# Fitting a nanobody to an ArsR-type helix-turn-helix protein

How can a binder cover greasy side chains when they sit among lysines and arginines? This site on an HTH ArsR-type domain-containing protein poses that problem: its strands carry aromatic, aliphatic and basic residues side by side, next to a loop with both kinds of charge. Every structure and effect described here is computed, and none comes from a binding experiment.

Target sequence: MASSPPTPPPSDPSGQYSFEGIDRVLHEKARLGILTSLLAHRDGLVFGTLRDLCTLTDGNLSRHLTTLQEAGLVEIWKGYKGRRPQTLVRLTTDGRKRFLEYLNLLESIVASALSVATPEQKAEPTPKERVGWSPA

Starting nanobody: QVQLVETGGGLVQAGGSLRLSCATSGFTVSSYIMGWYRQAPGKERELVASILPDDLMLYADSVKGRFTISRDNAKNTISLEMNSLKPDDTAVYYCNIDDTAGNGYTNWGQGTQVTVSS

Structure prediction before any mutation:
């Protein structure tokens, strides 16, 4: 089998691009919207408000909230305003911590990708300002 | 200085009722999410009911339909009406700000003992 000499790899099976720290429960479009909305509203959001902010159907939101609750990321409380049943959703303490860790990981991935794509070598002396991934 | 004083506990037979009261000072109860908590021996303190500034009232599944939280803004007090009491409701009951939002209030009162006998 002919091998391409230069290449590529340090196709290092150490997992340079595996992104093992990405949590699949957090890494989902609708759940990202839900968690971001709850991060911005520390006291929580009632179901209808959360549905509208995330542009989700009742069924879709309910399924995602079940997933998030089972993962320990949100808590769901039932109650009343007057005689009207209500459902409140808010981040758990652990959920806030885990979501912020996830966002930090994504920021590192974005920074690494942009550093490969950006011609940083202008005439200026540049210290090592980058944190995160090395270019491939 | 935030102060919270719980009263109204006691010994009651199963099926009975009690009404707890929480006198507060140092803050306006209607500006915060207020909660009633309980702690049984050997267990962690748990939130059982909350009332939000907009009068949304929340309950743990274990007490829903039996307990009613209320707020008197003029007296700056929170109350918990407990009906159909069960031995599992035996605990020291506390009121405080519902600090899930990270407000930093951790000043607990002495609590009030509720004991439900069979």
């Amino acid at each position: 089998m002919a091998s391409s000499p230069p290449t590529p790899p340090p196709s290092d099976p150490s997992g340079q691009y595996s992104f093992e720290g990405i949590d699949r429960v957090l890494h989902e479009k609708a759940r990202l919207g839900i968690l971001t909305s709850l991060l911005a509203h520390r006291d929580g959001l009632v179901f209808g408000t959360l549905r509208d902010l995330c542009t989700l159907t009742d069924g879709n939101l309910s399924r995602h909230l079940t997933t998030l609750q089972e993962a320990g990321l949100v808590e769901i409380w039932k109650g009343y305003k007057g005689r009207r049943p209500q459902t409140l959703v808010r981040l758990t303490t652990d959920g806030r911590k885990r979501f912020l860790e996830y966002l930090n990981l994504l920021e590192s991935i974005v920074a690494s990708a942009l550093s490969v794509a950006t011609p940083e070598q202008k005439a200026e002396p540049t210290p090592k300002e980058r944190v995160g991934w090395s270019p491939a | 200085q935030v102060q919270l004083v719980e009263t109204g506990g006691g010994l009651v037979q199963a099926g009975g009722s009690l009404r707890l009261s929480c006198a507060t000072s140092g803050f306006t109860v209607s500006s915060y999410i207020m909660g009633w908590y309980r702690q049984a021996p050997g267990k962690e303190r748990e939130l059982v009911a909350s009332i939000l500034p907009d009068d949304l009232m929340l309950y743990a599944d274990s007490v829903k339909g039996r307990f009613t939280i209320s707020r008197d803004n003029a007296k700056n007090t929170i109350s918990l009406e407990m009906n159909s009491l069960k031995p599992d409701d035996t605990a020291v009951y506390y009121c405080n700000i519902d600090d899930t939002a990270g407000n930093g209030y951790t000043n607990w009162g002495q609590g009030t003992q509720v004991t439900v006998s069979s």

Residues are numbered sequentially along each chain, without an antibody numbering scheme. Mutations are always in the binder. Each variant is compared with the baseline, the best design so far, and its mutations are dropped unless it becomes the new baseline.

## 1. L58I/Y59I

In CDR2, binder Leu58 packs against target Trp77 and Leu88, while binder Tyr59 forms a backbone hydrogen bond with target Lys78. What happens when both become isoleucine?

The pair is predicted to weaken binding. The variant has no reliable pose, so its contacts are unknown. Branching next to the backbone may spoil the fit against the target strand, though neither mutation is tested alone.

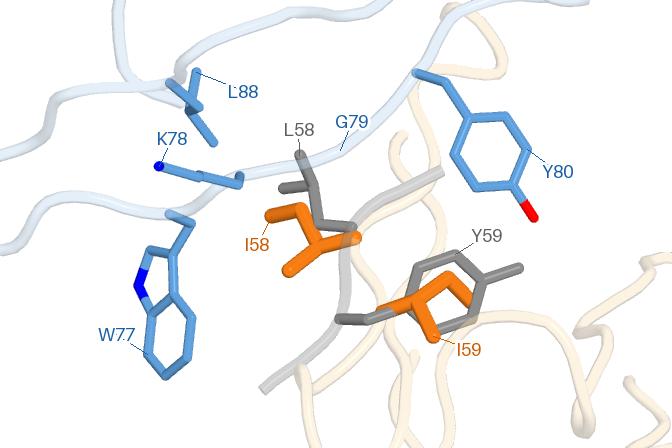
L58I/Y59I near target Trp77, Lys78 and Leu88, with old side chains gray, new ones orange and target residues blue. Here and below, any dashes link polar atoms that lie close in one sampled model; some don't hold up in repeat predictions, and the text doesn't count them.

## 2. D98G/A101G

In CDR3, Asp98 forms a salt bridge with target Arg90, and Ala101 grazes target Arg42. How does the loop fare with glycine at both positions?

Affinity is expected to fall sharply, and the binder's placement becomes uncertain. Losing the salt bridge could be responsible, as could a floppier loop.

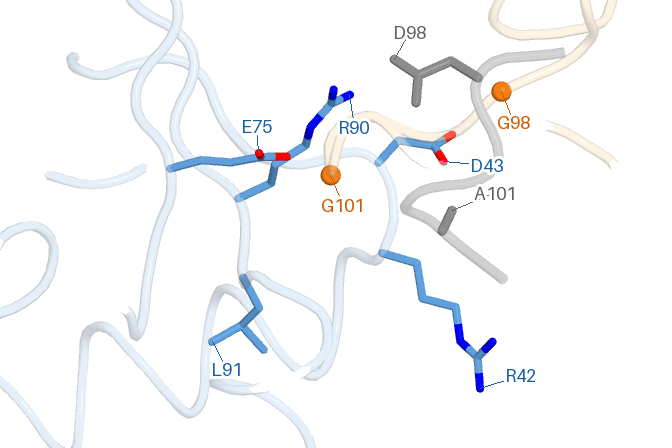
D98G/A101G laid onto the baseline pose, near target Arg42 and Arg90.

## 3. M57Y/D98R

Binder Met57 hydrogen-bonds to target Tyr80, backbone to backbone, and Asp98 pairs with target Arg90. What follows from a ring at the first position and a reversed charge at the second?

The combination is computed to be highly unfavorable, with no dependable pose. Repulsion between Arg98 and target Arg90 is plausible, but the tyrosine may contribute too.

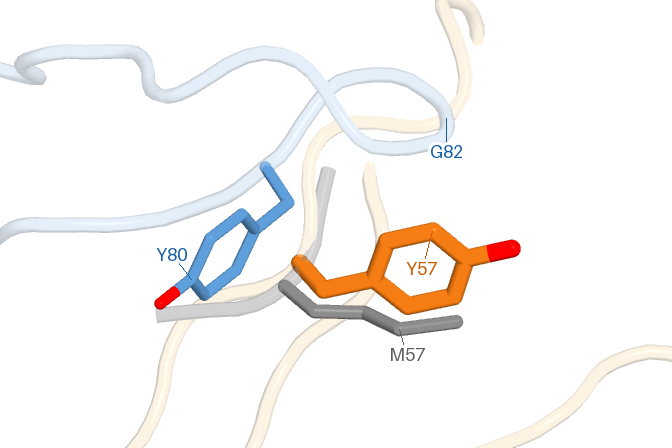
M57Y beside target Tyr80 and Gly82.

## 4. D54G/L58I

Asp54 in CDR2 lies against target Lys81 and forms a salt bridge with it, while Leu58 covers target Trp77 and Leu88. What do glycine and isoleucine do here?

They are predicted to weaken binding greatly, and no trustworthy complex emerges. The loss exceeds that of variant 1, which shares L58I, suggesting that the acid at position 54 matters.

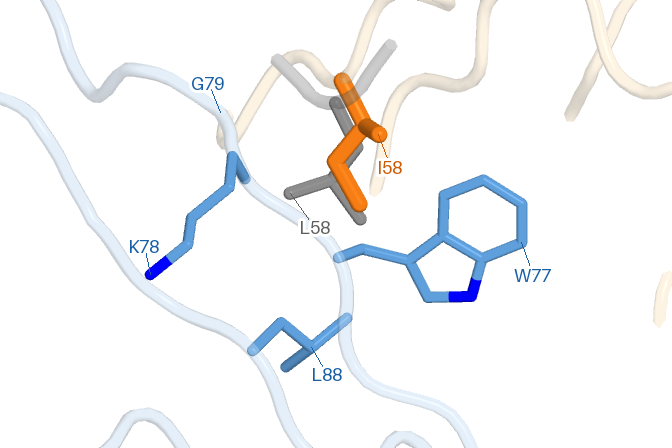
L58I near target Trp77 and Leu88.

## 5. Y59Q/T100R

Tyr59 bonds to target Lys78 through its backbone, and Thr100 rests on target Arg90. What is the effect of long polar side chains at both positions?

Predicted affinity is essentially unchanged. Gln59 keeps the backbone bond, which needs no aromatic ring. Arg100 gains a salt bridge with target Glu75 but also packs against the like-charged Arg90, so attraction and repulsion may cancel.

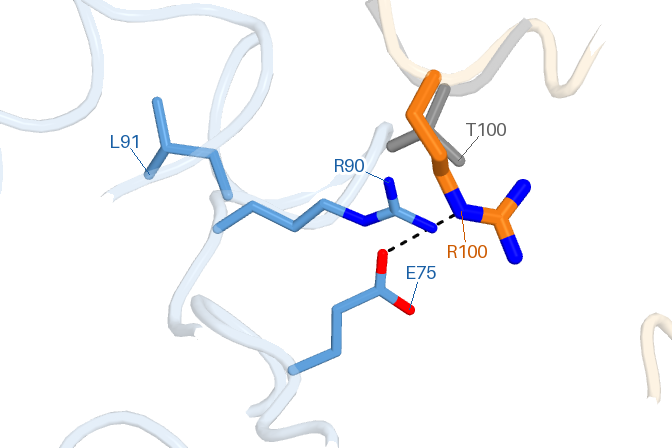
T100R near target Glu75 and Arg90.

## 6. A101N

Binder Ala101 only brushes target Arg42. Does it matter if its methyl group becomes an amide-bearing side chain?

This mutation is expected to reduce affinity substantially. The pose is unresolved, and the faint original contact does not explain so large an effect.

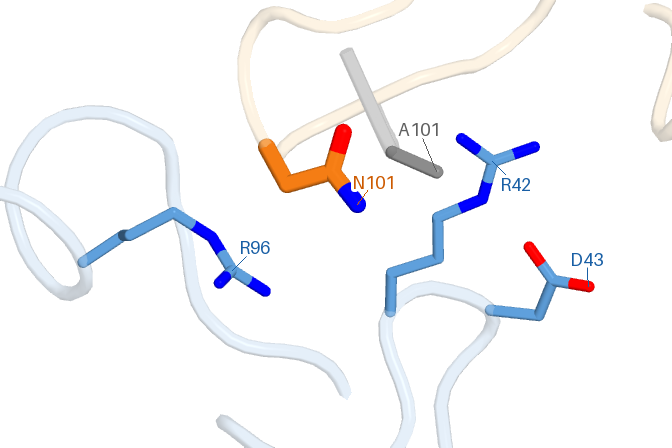
A101N near target Arg42, Asp43 and Arg96.

## 7. L56Y

Leu56 in CDR2 nestles among target Tyr80, Gln86 and Leu88. How does tyrosine compare?

It is computed to be strongly unfavorable, leaving no credible binding arrangement. A rigid ring with a polar tip may fit poorly in the space that leucine fills.

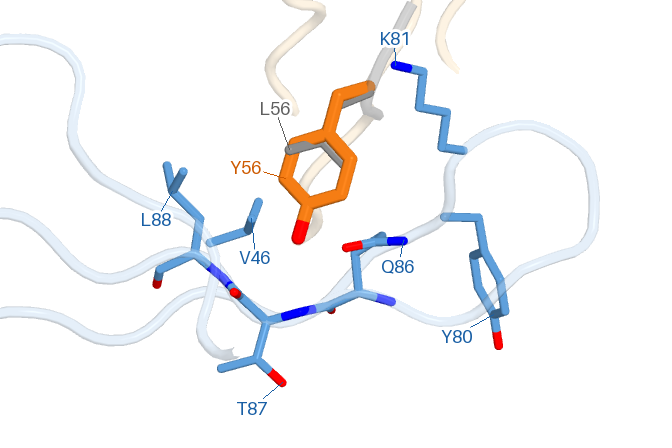
L56Y laid onto the baseline pose, near target Tyr80, Gln86 and Leu88.

## 8. T100Y

Binder Thr100 packs against target Arg90, and aromatic rings often stack on arginine. What does tyrosine do at this position?

The mutation is predicted to weaken binding, and the model cannot place the binder with confidence. A stiff, bulky ring may be harder to accommodate than the flexible arginine of variant 5.

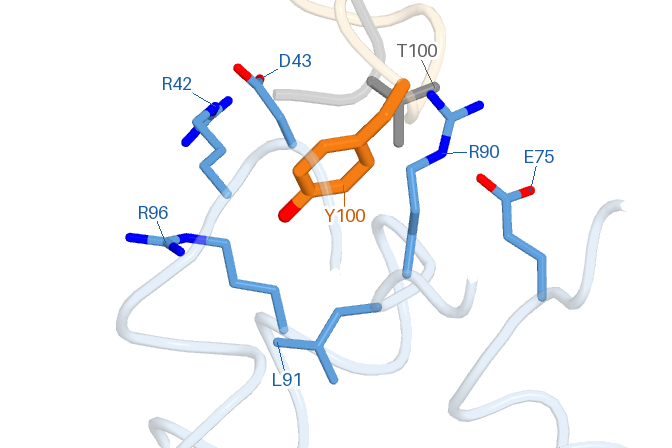
T100Y near target Arg42, Asp43 and Arg90.

## 9. I33P/G102D

Ile33 in CDR1 leans on target Asp43, while Gly102 in CDR3 has no persistent target contact. What comes of introducing proline and aspartate?

A large drop in affinity is expected, with no settled pose. Asp102 might be repelled by target Asp43, but this variant cannot separate the two mutations.

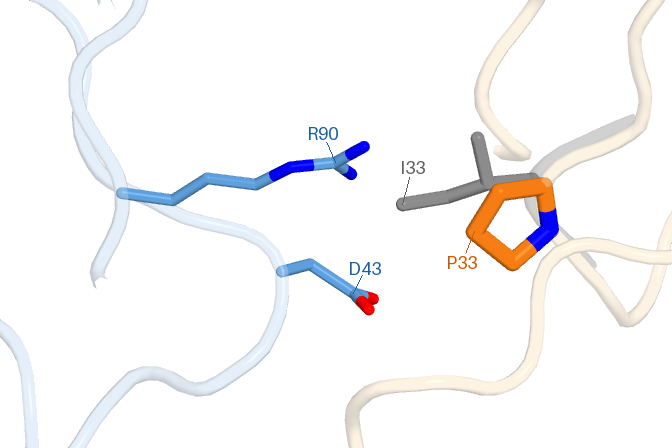
I33P near target Asp43 and Arg90.

## 10. L56I

Leu56 contacts target Tyr80, Gln86 and Leu88. Is its isomer, isoleucine, an equivalent?

The swap is computed to be unfavorable, though less so than tyrosine, and the pose is again uncertain. Since the isomers are similarly sized and hydrophobic, shape probably matters here.

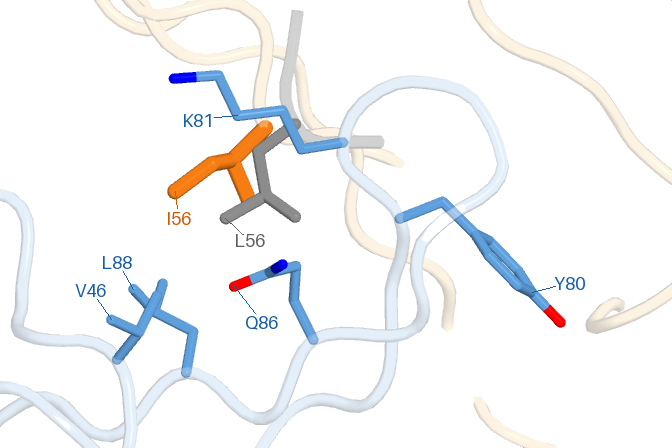
L56I among target Tyr80, Gln86 and Leu88.

## 11. G102R/G104R

Neither Gly102 nor Gly104 in CDR3 touches the target consistently. What happens when both become arginine?

The pair is predicted to strengthen binding and becomes the baseline. Arg102 forms a salt bridge with target Asp43, Arg104 finds no lasting partner, and Thr100 loses its packing on target Arg90. The new charge pair is a likely contributor, although replacing two glycines may also stiffen the loop.

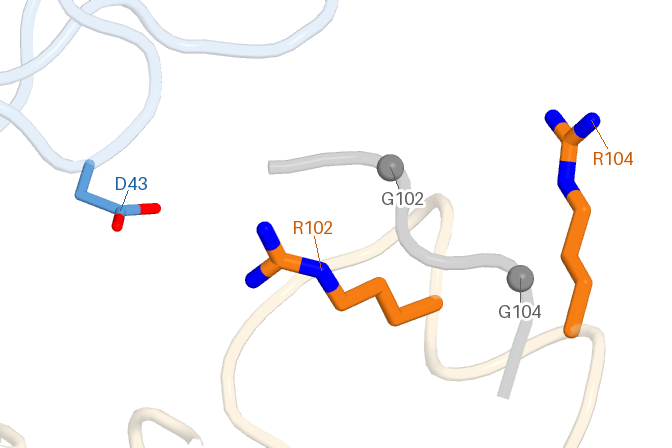
G102R/G104R near target Asp43, with the previous binder laid onto the new pose.

## 12. A101R

In this baseline, binder Ala101 packs against target Arg42. How does another arginine in the loop fare?

It is expected to leave affinity about the same. Arg101 makes only a glancing contact with target Asp43, so the added charge apparently finds little use. Size alone thus seems unlikely to explain the asparagine result, though the baseline has since changed.

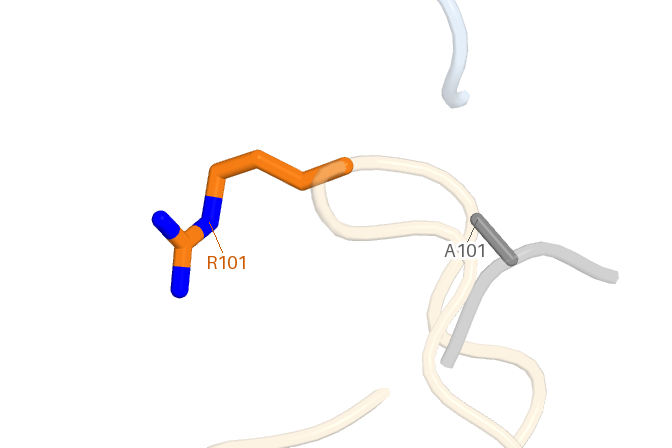
A101R with the previous binder laid onto the new pose, and no target residue close enough to be drawn.

## 13. D55I

Asp55 in CDR2 lightly touches target Tyr80 and Lys81. What if it becomes a hydrophobic isoleucine?

Binding is predicted to weaken severely, and no reliable pose remains. Such light contacts do not account for this. Aspartate may support the CDR2 turn or complement the site's positive charge.

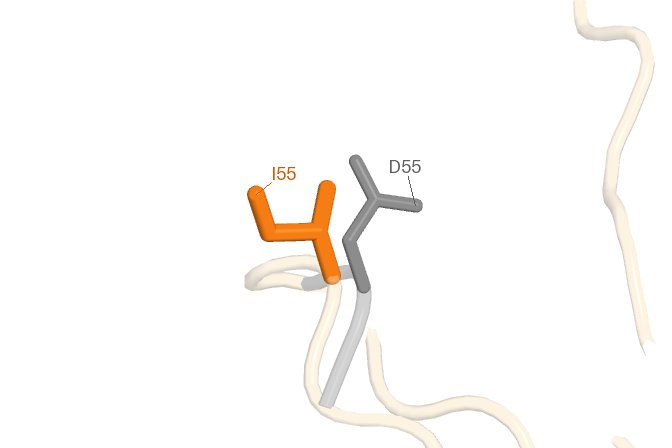
D55I, with no target residue close enough to be drawn.

## 14. D54N/D55G

Asp54 makes the salt bridge with target Lys81, and Asp55 skims target Tyr80 and Lys81. What is the effect of neutralizing both?

The result is computed to be very unfavorable, with the docking left in doubt. Asparagine resembles aspartate in shape but cannot form the salt bridge. Lost charge would fit variants 4 and 13 too, although Asp54 is never mutated alone.

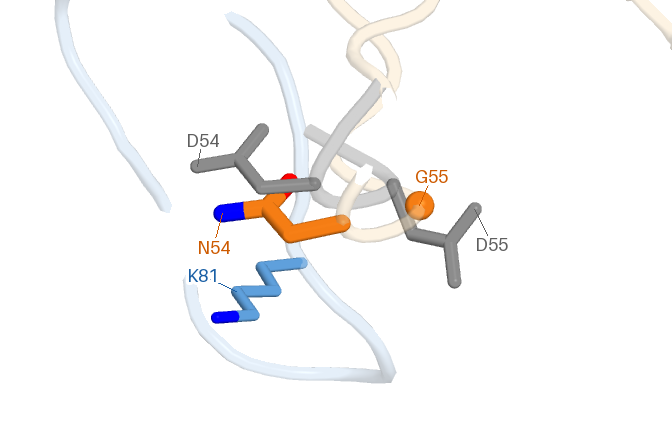
D54N/D55G beside target Lys81.

## 15. L58D/Y59E

Leu58 sits on target Trp77 and Leu88, and Tyr59 pairs with the backbone of target Lys78. How do two acids fare on this lysine-bearing strand?

They are expected to reduce affinity greatly, and no convincing pose is found. Burying aspartate against hydrophobic side chains probably costs more than any attraction to lysine returns, though Glu59 may share the blame.

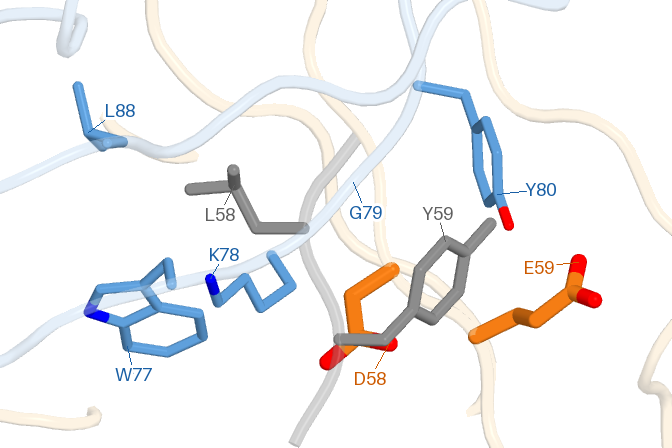
L58D/Y59E near target Trp77, Lys78 and Leu88.

## 16. T100G/N103R

Binder Thr100 now just grazes target Thr93, and Asn103 has no regular partner. What do glycine and arginine bring?

Together they are expected to enhance affinity, and the variant becomes the baseline. Arg103 hydrogen-bonds to Thr93 in a target helix, and Gly100 brushes target Arg90. Binder Arg102 and Arg104 also come near target Arg42, a possible electrostatic cost. Glycine may let the loop settle where Arg103 can reach, but their contributions cannot be separated.

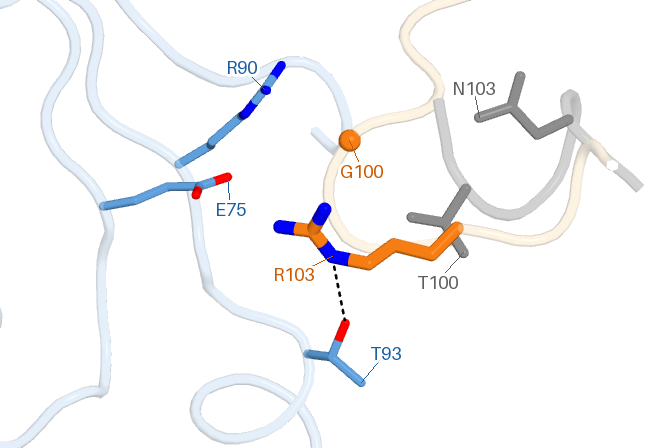
T100G/N103R near target Arg90 and Thr93, with the previous binder laid onto the new pose.

## 17. G100L

Gly100 has only a faint contact with target Arg90. What does a leucine side chain change?

It is predicted to weaken binding. Leu100 packs against target Asp43 and Arg90, but Arg102 loses its salt bridge with Asp43 and its packing on target Arg42, while Arg103 loses its bond to target Thr93. The leucine appears to displace the loop, trading polar interactions for hydrophobic contact with charged residues.

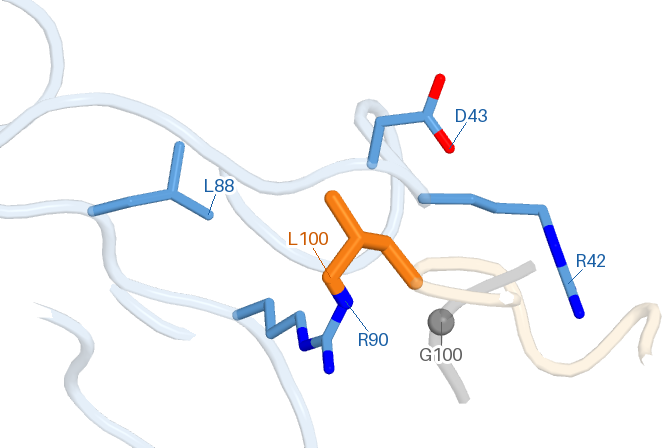
G100L near target Arg42, Asp43 and Arg90.

## 18. I33P

Binder Ile33 packs against target Asp43. What does proline do as a single mutation on the current baseline?

It is computed to be favorable and is kept. Pro33 still rests on Asp43. Binder Asp54 gains a backbone hydrogen bond to target Lys81, and Leu56 gains packing on target Leu88. Arg103 loses its bond to target Thr93, while Arg104 moves away from target Arg42. The compact ring may let CDR2 seat better. This points to G102D as the trouble in variant 9, although the baselines differ.

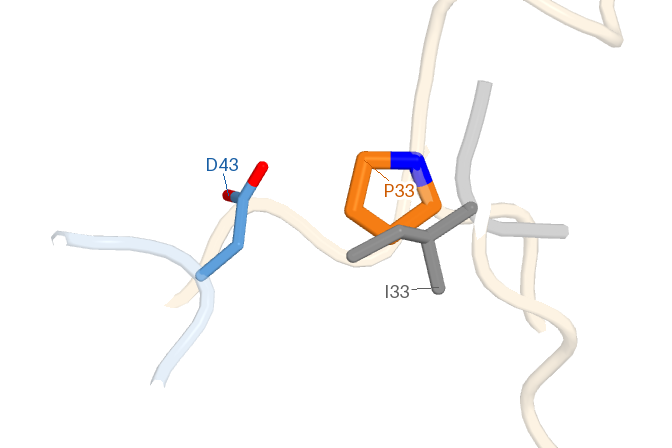
I33P beside target Asp43.

## The resulting design

The best design is variant 18, carrying I33P/T100G/G102R/N103R/G104R. It is predicted to bind far more strongly than the starting nanobody, with moderate confidence in the modelled interface.

Final sequence: QVQLVETGGGLVQAGGSLRLSCATSGFTVSSYPMGWYRQAPGKERELVASILPDDLMLYADSVKGRFTISRDNAKNTISLEMNSLKPDDTAVYYCNIDDGARRRYTNWGQGTQVTVSS

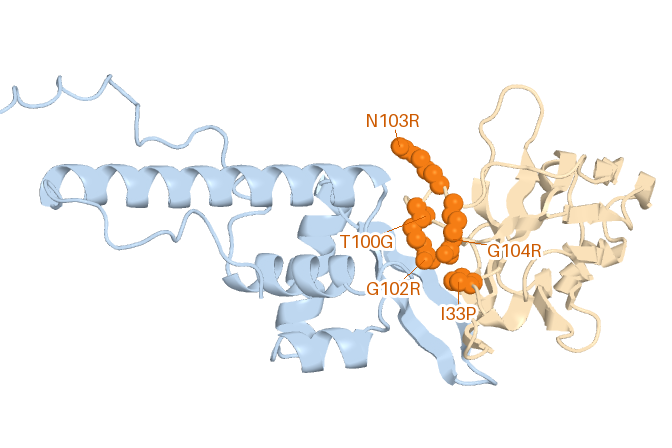
The final complex, with the target pale blue, the binder pale orange and side chains that differ from the start as orange spheres.

## What this target wants from a binder

The predictions favor an intact CDR2 along the target's strand. Binder positions 57 and 59 pair with the backbone of target Tyr80 and Lys78. Leucine suits position 56, against target Gln86 and Leu88, and position 58, against target Trp77 and Leu88. Framework Leu47 and Ala60 also cover Trp77, and framework Lys64 rests on target Lys78 and Tyr80.

They also favor keeping Asp54 opposite target Lys81, Asp55 beside it, and Asp98 opposite target Arg90, although only Asp55 is tested alone. Proline suits position 33, against target Asp43. In CDR3, glycine at 100 with arginines at 102 to 104 is favored as a set. The final model shows neither the Asp43 salt bridge nor the Thr93 hydrogen bond, and Arg102 sits near the like-charged target Arg42, so the reason for that preference remains uncertain.

The changes to avoid, on these predictions, are removing those aspartates, replacing either CDR2 leucine, placing leucine or tyrosine at 100 or asparagine at 101, and probably adding an acid at 102.